The target was a thioesterase domain-containing protein from Pandoraea oxalativorans, possibly a single domain of it.

Target sequence: MAIVFAFTYKGFRMLCTALPETGGGFRATAQISSLTPGVSHDDRVITVHGGVYVKGPAAIEGAASLARMWVDAHPTK

The site lay across several beta strands and their neighboring loops, and the binder was a nanobody of 120 residues.

Starting sequence: QVQLVESGGGLVQAGGSLRLSCAASGSILRIYEMGWYRQAPGKQREVVATSLLTGITEYADSVKGRFTISRDNDKNTVDLQMNNLKPEDTADYYCRAVIQLSIDDYRAYWGQGTQVTVSS

All structures and binding outcomes here were predicted by computation, not measured. Numbering is sequential along each chain, and residues belong to the binder unless marked as the target's.

The target offered hydrophobic side chains such as Val4, Leu15, Leu35 and Val45, among polar ones such as Arg13, Gln31, Ser33 and Asp43. The nanobody met this surface with its three binding loops, CDR1 to CDR3, and part of its framework. Each variant was made from the best design so far and compared with it.

The first mutation, L52F, enlarged a CDR2 leucine that rested against target Val4 and Ala6. The computed result was weaker binding, and the starting design was kept. The variant could not be placed reliably on the target, so crowding by the rigid ring was only a possible explanation.

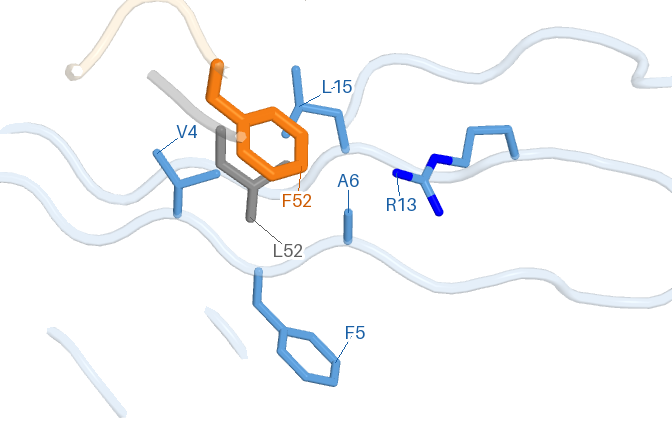
L52F, with the old side chain in gray, the new one in orange, and target residues including Val4, Ala6 and Leu15 in blue. Each close-up shows one of several predicted models, with close polar atoms joined by dashes; the text counts only contacts that most of the models share.

In CDR1, Y32Q replaced a tyrosine that lay against target Leu15. In the model, the mutation appeared to leave the nanobody better at binding, and it was carried forward. Gln32 formed a hydrogen bond with target Gln31, suggesting that a flexible amide suited this polar neighbor. Elsewhere, Arg107 came against target Arg44, and Tyr37 lost its hydrogen bond to target Arg13.

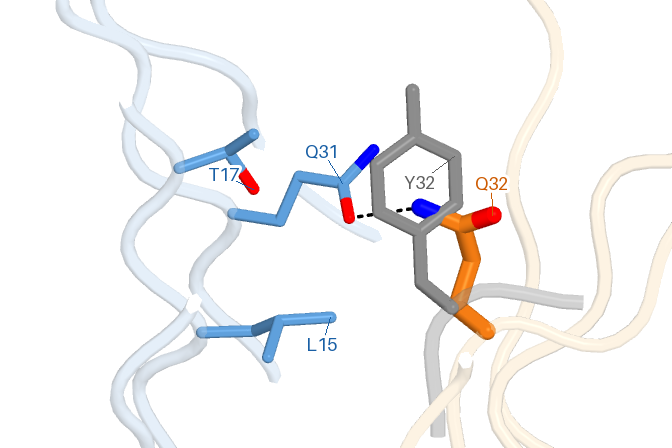
Y32Q beside target Leu15, Thr17 and Gln31.

R107L removed the CDR3 arginine that now touched target Arg44 despite their shared positive charge. According to the structural model, it decreased binding, so Arg107 stayed. Leu107 still touched target Arg44, but relieving the apparent repulsion brought no net benefit, perhaps because arginine also complemented the nearby target Asp42 and Asp43.

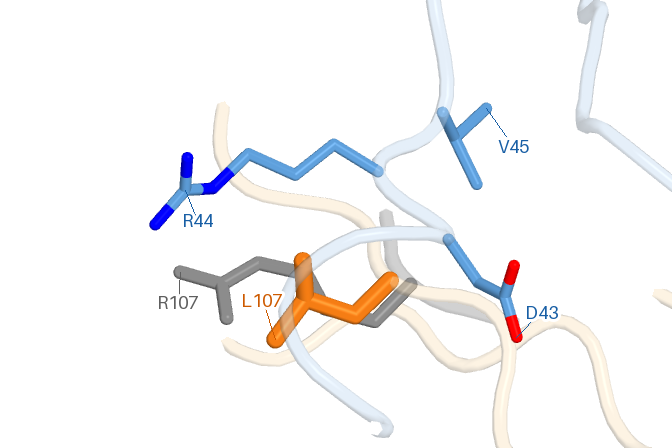
R107L beside target Asp43, Arg44 and Val45.

I56L/R96K/R107F changed Ile56, which grazed target Val4, along with two arginines. Arg96 hydrogen-bonded to target Ser33 and the backbone of target Ser34 while lying against target Leu35, and Arg107 adjoined target Arg44. After these mutations, the nanobody was predicted to bind far more loosely, and all were discarded. No dependable binding geometry emerged, and the loss could not be assigned to any one change.

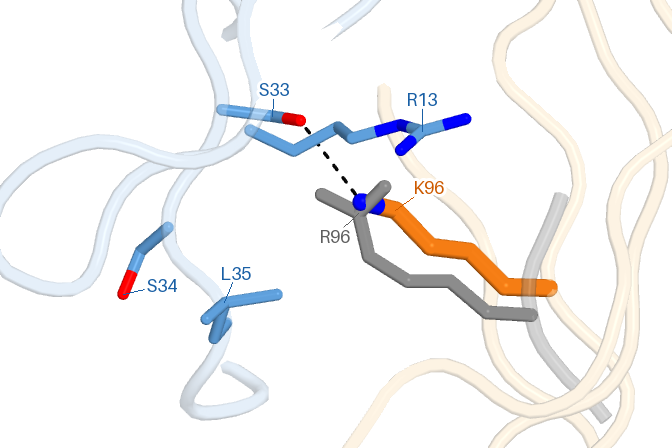
R96K beside target Arg13, Ser33, Ser34 and Leu35.

L53I/Y109R altered a residue in CDR2 and another in CDR3, neither then in consistent contact with the target. The pair was predicted to be favorable for binding and gave the new best design so far. Neither new side chain found a stable partner, although Val98 regained contact with target Leu15. The contacts did not clearly explain the gain.

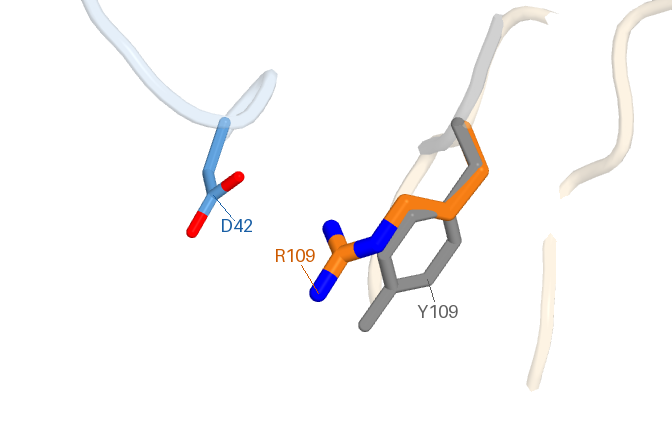
Y109R beside target Asp42.

R96S/Y106F shortened the arginine that engaged target Ser33, Ser34 and Leu35, and removed the hydroxyl from a CDR3 tyrosine lying on target Gln31 and Val45. Computed binding was much weaker, and the variant was dropped. Phe106 kept the tyrosine's contacts, whereas Ser96 kept none of the arginine's. This pointed to position 96 as the likelier cause, without isolating it.

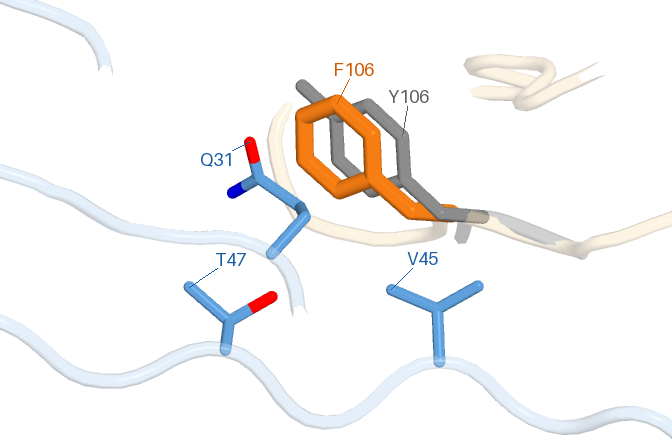
Y106F beside target Gln31, Val45 and Thr47.

T54Y put an aromatic ring in place of a CDR2 threonine that touched target Val4. The modelled nanobody appeared no better or worse at binding, so Thr54 remained. Tyr54 spread across target Ala2, Val4 and Leu19, but Leu52 exchanged target Val4 and Ala6 for target Leu15, and Glu33 lost its salt bridge to target Arg13. Gains and losses may have cancelled.

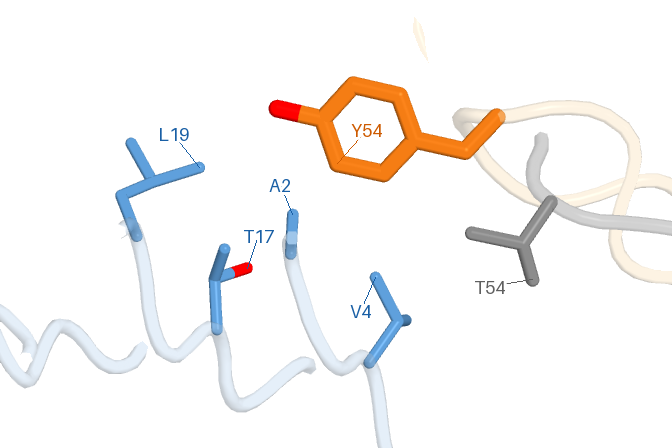
T54Y beside target Ala2, Val4, Thr17 and Leu19.

Q32L/T54I/R96L made three polar positions hydrophobic. At this stage Gln32 only brushed target Leu15, Thr54 touched target Val4, and Arg96 held its hydrogen bonds to target Ser33 and Ser34. According to the structural model, the combination greatly decreased binding, and it was rejected. The complex was too uncertain to interpret, although leucine at position 96 could not have supplied the arginine's hydrogen bonds.

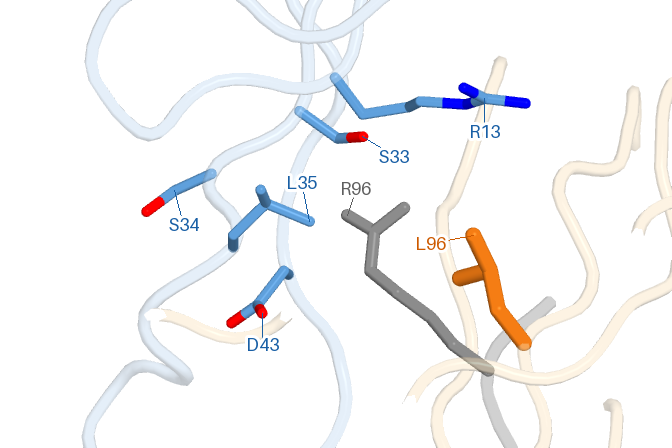
R96L beside target Ser33, Ser34, Leu35 and Asp43.

E58S/Y106P/R107I replaced a CDR2 glutamate paired with target Arg13, the tyrosine on target Gln31 and Val45, and an arginine then only skimming target Asp43 and Val45. Afterward the nanobody was expected to bind about as before, and the variant was not adopted. The salt bridge disappeared, Pro106 retained only target Val45, and Ile107 remained peripheral. A new hydrogen bond from Gln100 to target Gln31 may have offered some compensation.

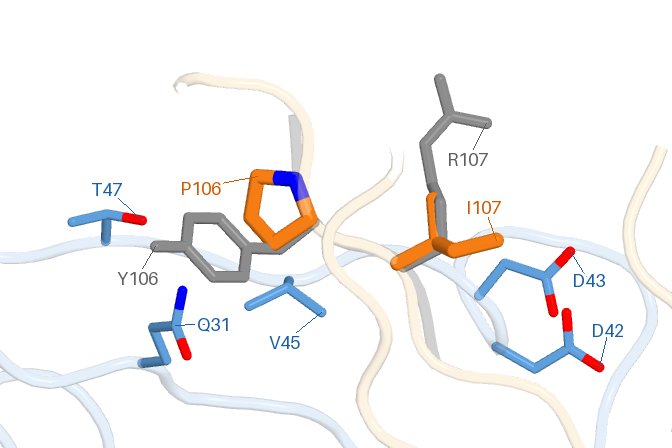
Y106P/R107I beside target Gln31, Asp43 and Val45.

Y106L exchanged the same tyrosine, still against target Gln31 and Val45, for a smaller, branched side chain. It was predicted to be unfavorable for binding and was set aside. Leu106 kept both contacts and added a backbone-to-backbone hydrogen bond with target Val45, so the contacts did not account for the decline.

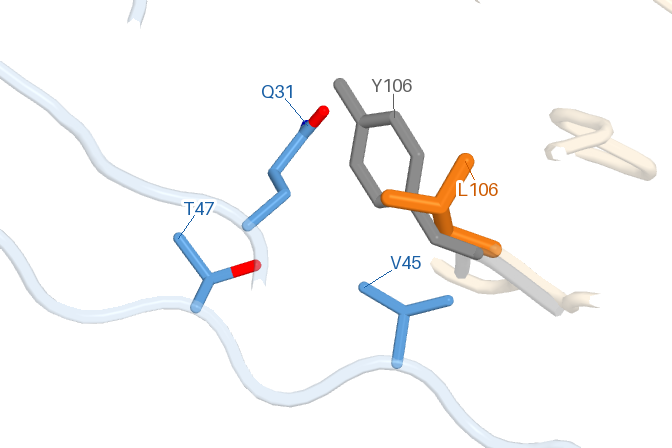
Y106L beside target Gln31, Val45 and Thr47.

T54Y/V98I/Y106L combined two earlier mutations with a change to Val98, a CDR3 residue touching target Leu15. Thr54 still met target Val4, and Tyr106 met target Gln31 and Val45. The computation gave tighter binding, making this the best design so far. Tyr54 covered target Ala2, Val4 and Leu19, while Ile98 and Leu106 both settled against target Val45, with Leu106 also bonding to its backbone. Since T54Y alone had been neutral and Y106L alone unfavorable, the gain plausibly depended on Ile98 or on the mutations fitting together. V98I was not tested alone.

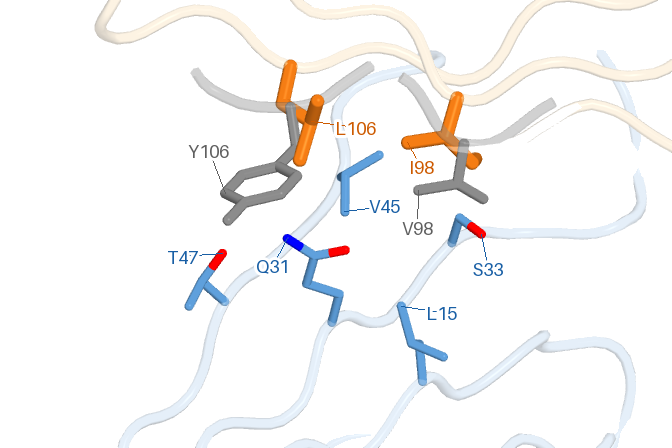
V98I/Y106L beside target Leu15, Gln31 and Val45.

A108N enlarged a CDR3 alanine whose backbone was hydrogen-bonded to that of target Asp43. In the model, it appeared to leave the nanobody worse at binding, and alanine was retained. Asn108 preserved that bond, touched target Ser33 and bonded to the backbone of target Ser34, while Arg96 lost its hold on target Ser34 and Leu35. The asparagine probably competed with the arginine for the same spot.

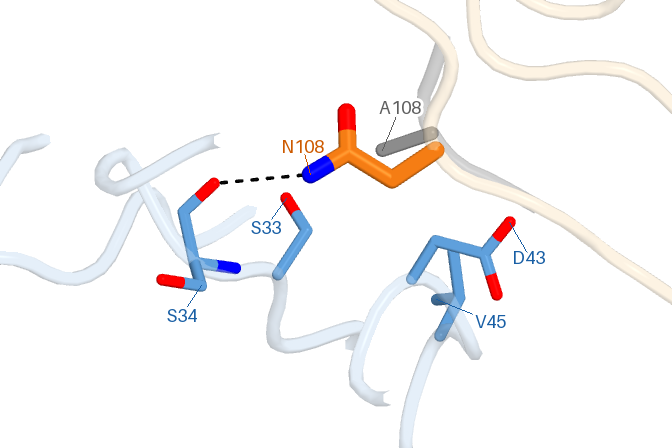
A108N beside target Ser33, Ser34, Asp43 and Val45.

I98W/R107Y replaced the isoleucine on target Val45 and the arginine that now lay along target Asp43 and Arg44, forming a salt bridge with the aspartate. The structural model indicated a large decrease in binding, and the pair was discarded. Trp98 reached target Arg13, Leu15, Gln31, Ser33 and Val45, and Tyr107 hydrogen-bonded to target Arg44. However, the salt bridge was gone and Arg96 left target Leu35. Either tryptophan's bulk or the lost charge could have outweighed the added contacts.

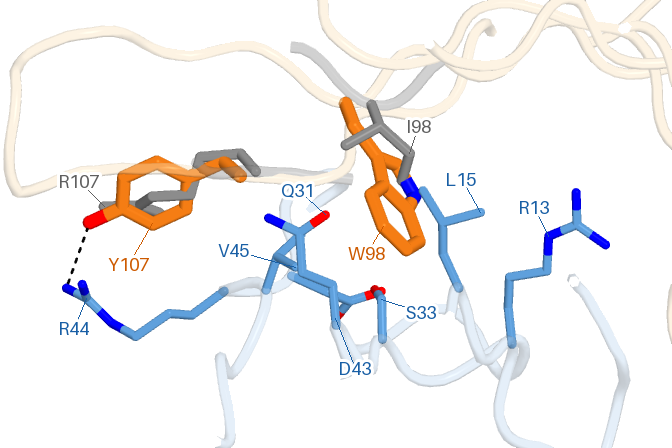
I98W/R107Y beside target Arg13, Leu15, Asp43, Arg44 and Val45.

Q100E introduced a negative charge at a CDR3 position with no lasting target contact. After this mutation, predicted binding was about the same, and Gln100 was kept. Glu100 also found no partner, which probably explained the tolerance, although Asp105 lost a salt bridge to target Arg44.

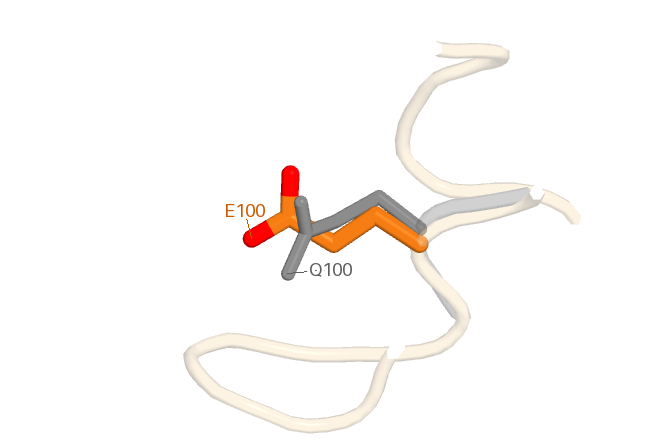
Q100E, with no target residue near enough to be drawn.

E58D/D105L altered two salt-bridging residues, Glu58 paired with target Arg13 and Asp105 of CDR3 paired with target Arg44. The combination was computed to be unfavorable for binding and was not kept. Asp58 maintained its bridge, whereas Leu105 lost touch with the target. The missing charge pair was a possible cause, but Q100E had lost it without evident cost, leaving the explanation uncertain.

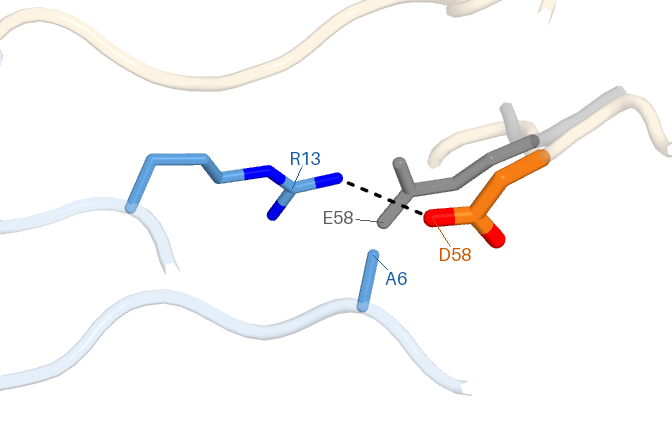
E58D beside target Ala6 and Arg13.

R96Y changed only the arginine that engaged target Ser33, Ser34 and Leu35. The computed outcome was much weaker binding, so Arg96 stayed. Tyr96 hydrogen-bonded to target Ser33 and leaned on target Arg13, but missed target Ser34 and Leu35. Target Arg13 also switched its salt bridge from Glu58 to Glu33 of the binder. Arginine's reach and multiple hydrogen bond donors seemed hard to replace, consistent with the large losses in variants carrying lysine, serine or leucine here.

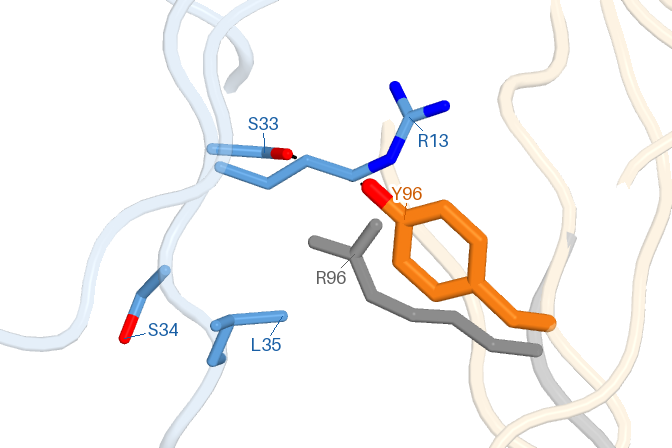
R96Y beside target Arg13, Ser33, Ser34 and Leu35.

L52Y/R107Y/A108P changed the leucine on target Leu15, the arginine paired with target Asp43, and the alanine bonded to that aspartate's backbone. In the model, the nanobody appeared worse at binding, and the variant was rejected. Tyr52 and Tyr107 hydrogen-bonded to target Arg13 and Arg44, respectively, but the salt bridge vanished, as did the backbone bond at position 108, where proline has no amide hydrogen to donate. Ile53 and Tyr54 also lost contact with target Val4. Any of these losses could have contributed.

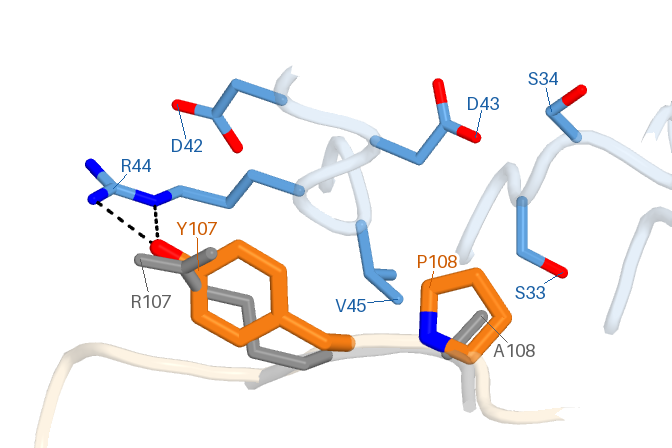
R107Y/A108P beside target Ser33, Asp43 and Arg44.

The best design overall carried Y32Q/L53I/T54Y/V98I/Y106L/Y109R. It was predicted to bind far better than the starting nanobody, with a confidently modelled interface.

Final sequence: QVQLVESGGGLVQAGGSLRLSCAASGSILRIQEMGWYRQAPGKQREVVATSLIYGITEYADSVKGRFTISRDNDKNTVDLQMNNLKPEDTADYYCRAIIQLSIDDLRARWGQGTQVTVSS

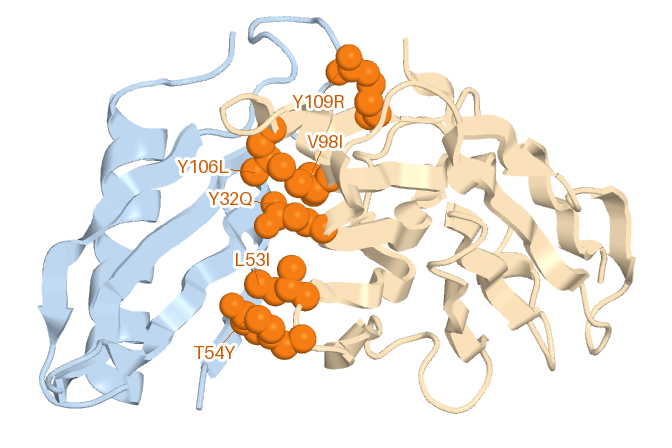
The final complex, with the target in pale blue, the binder in pale orange, and side chains that differ from the start as orange spheres.

For this target, the predictions most consistently favored arginine at position 96, reaching target Ser33, Ser34 and Leu35, with a small alanine at 108 pairing with the backbone of target Asp43. They favored medium-sized aliphatic residues at 98 and 106 around target Val45, in combination with tyrosine at 54. That tyrosine joined Leu52, Ile53 and Ile56 over the target's hydrophobic patch of Val4, Leu15 and Leu19, while framework Tyr37 and Trp110 covered target Leu35.

Around these contacts, the favored design matched polar partners: Gln32 with target Gln31, Glu58 with target Arg13, Asp105 with target Arg44, and Arg107 and Arg109 with target Asp43. The predictions disfavored replacing Arg96, enlarging Ala108 or putting leucine at 107. Variants with aromatic rings at 52, 98 or 107 also fared worse, although most carried other mutations. Added contacts were a poor guide to predicted binding when they displaced existing ones.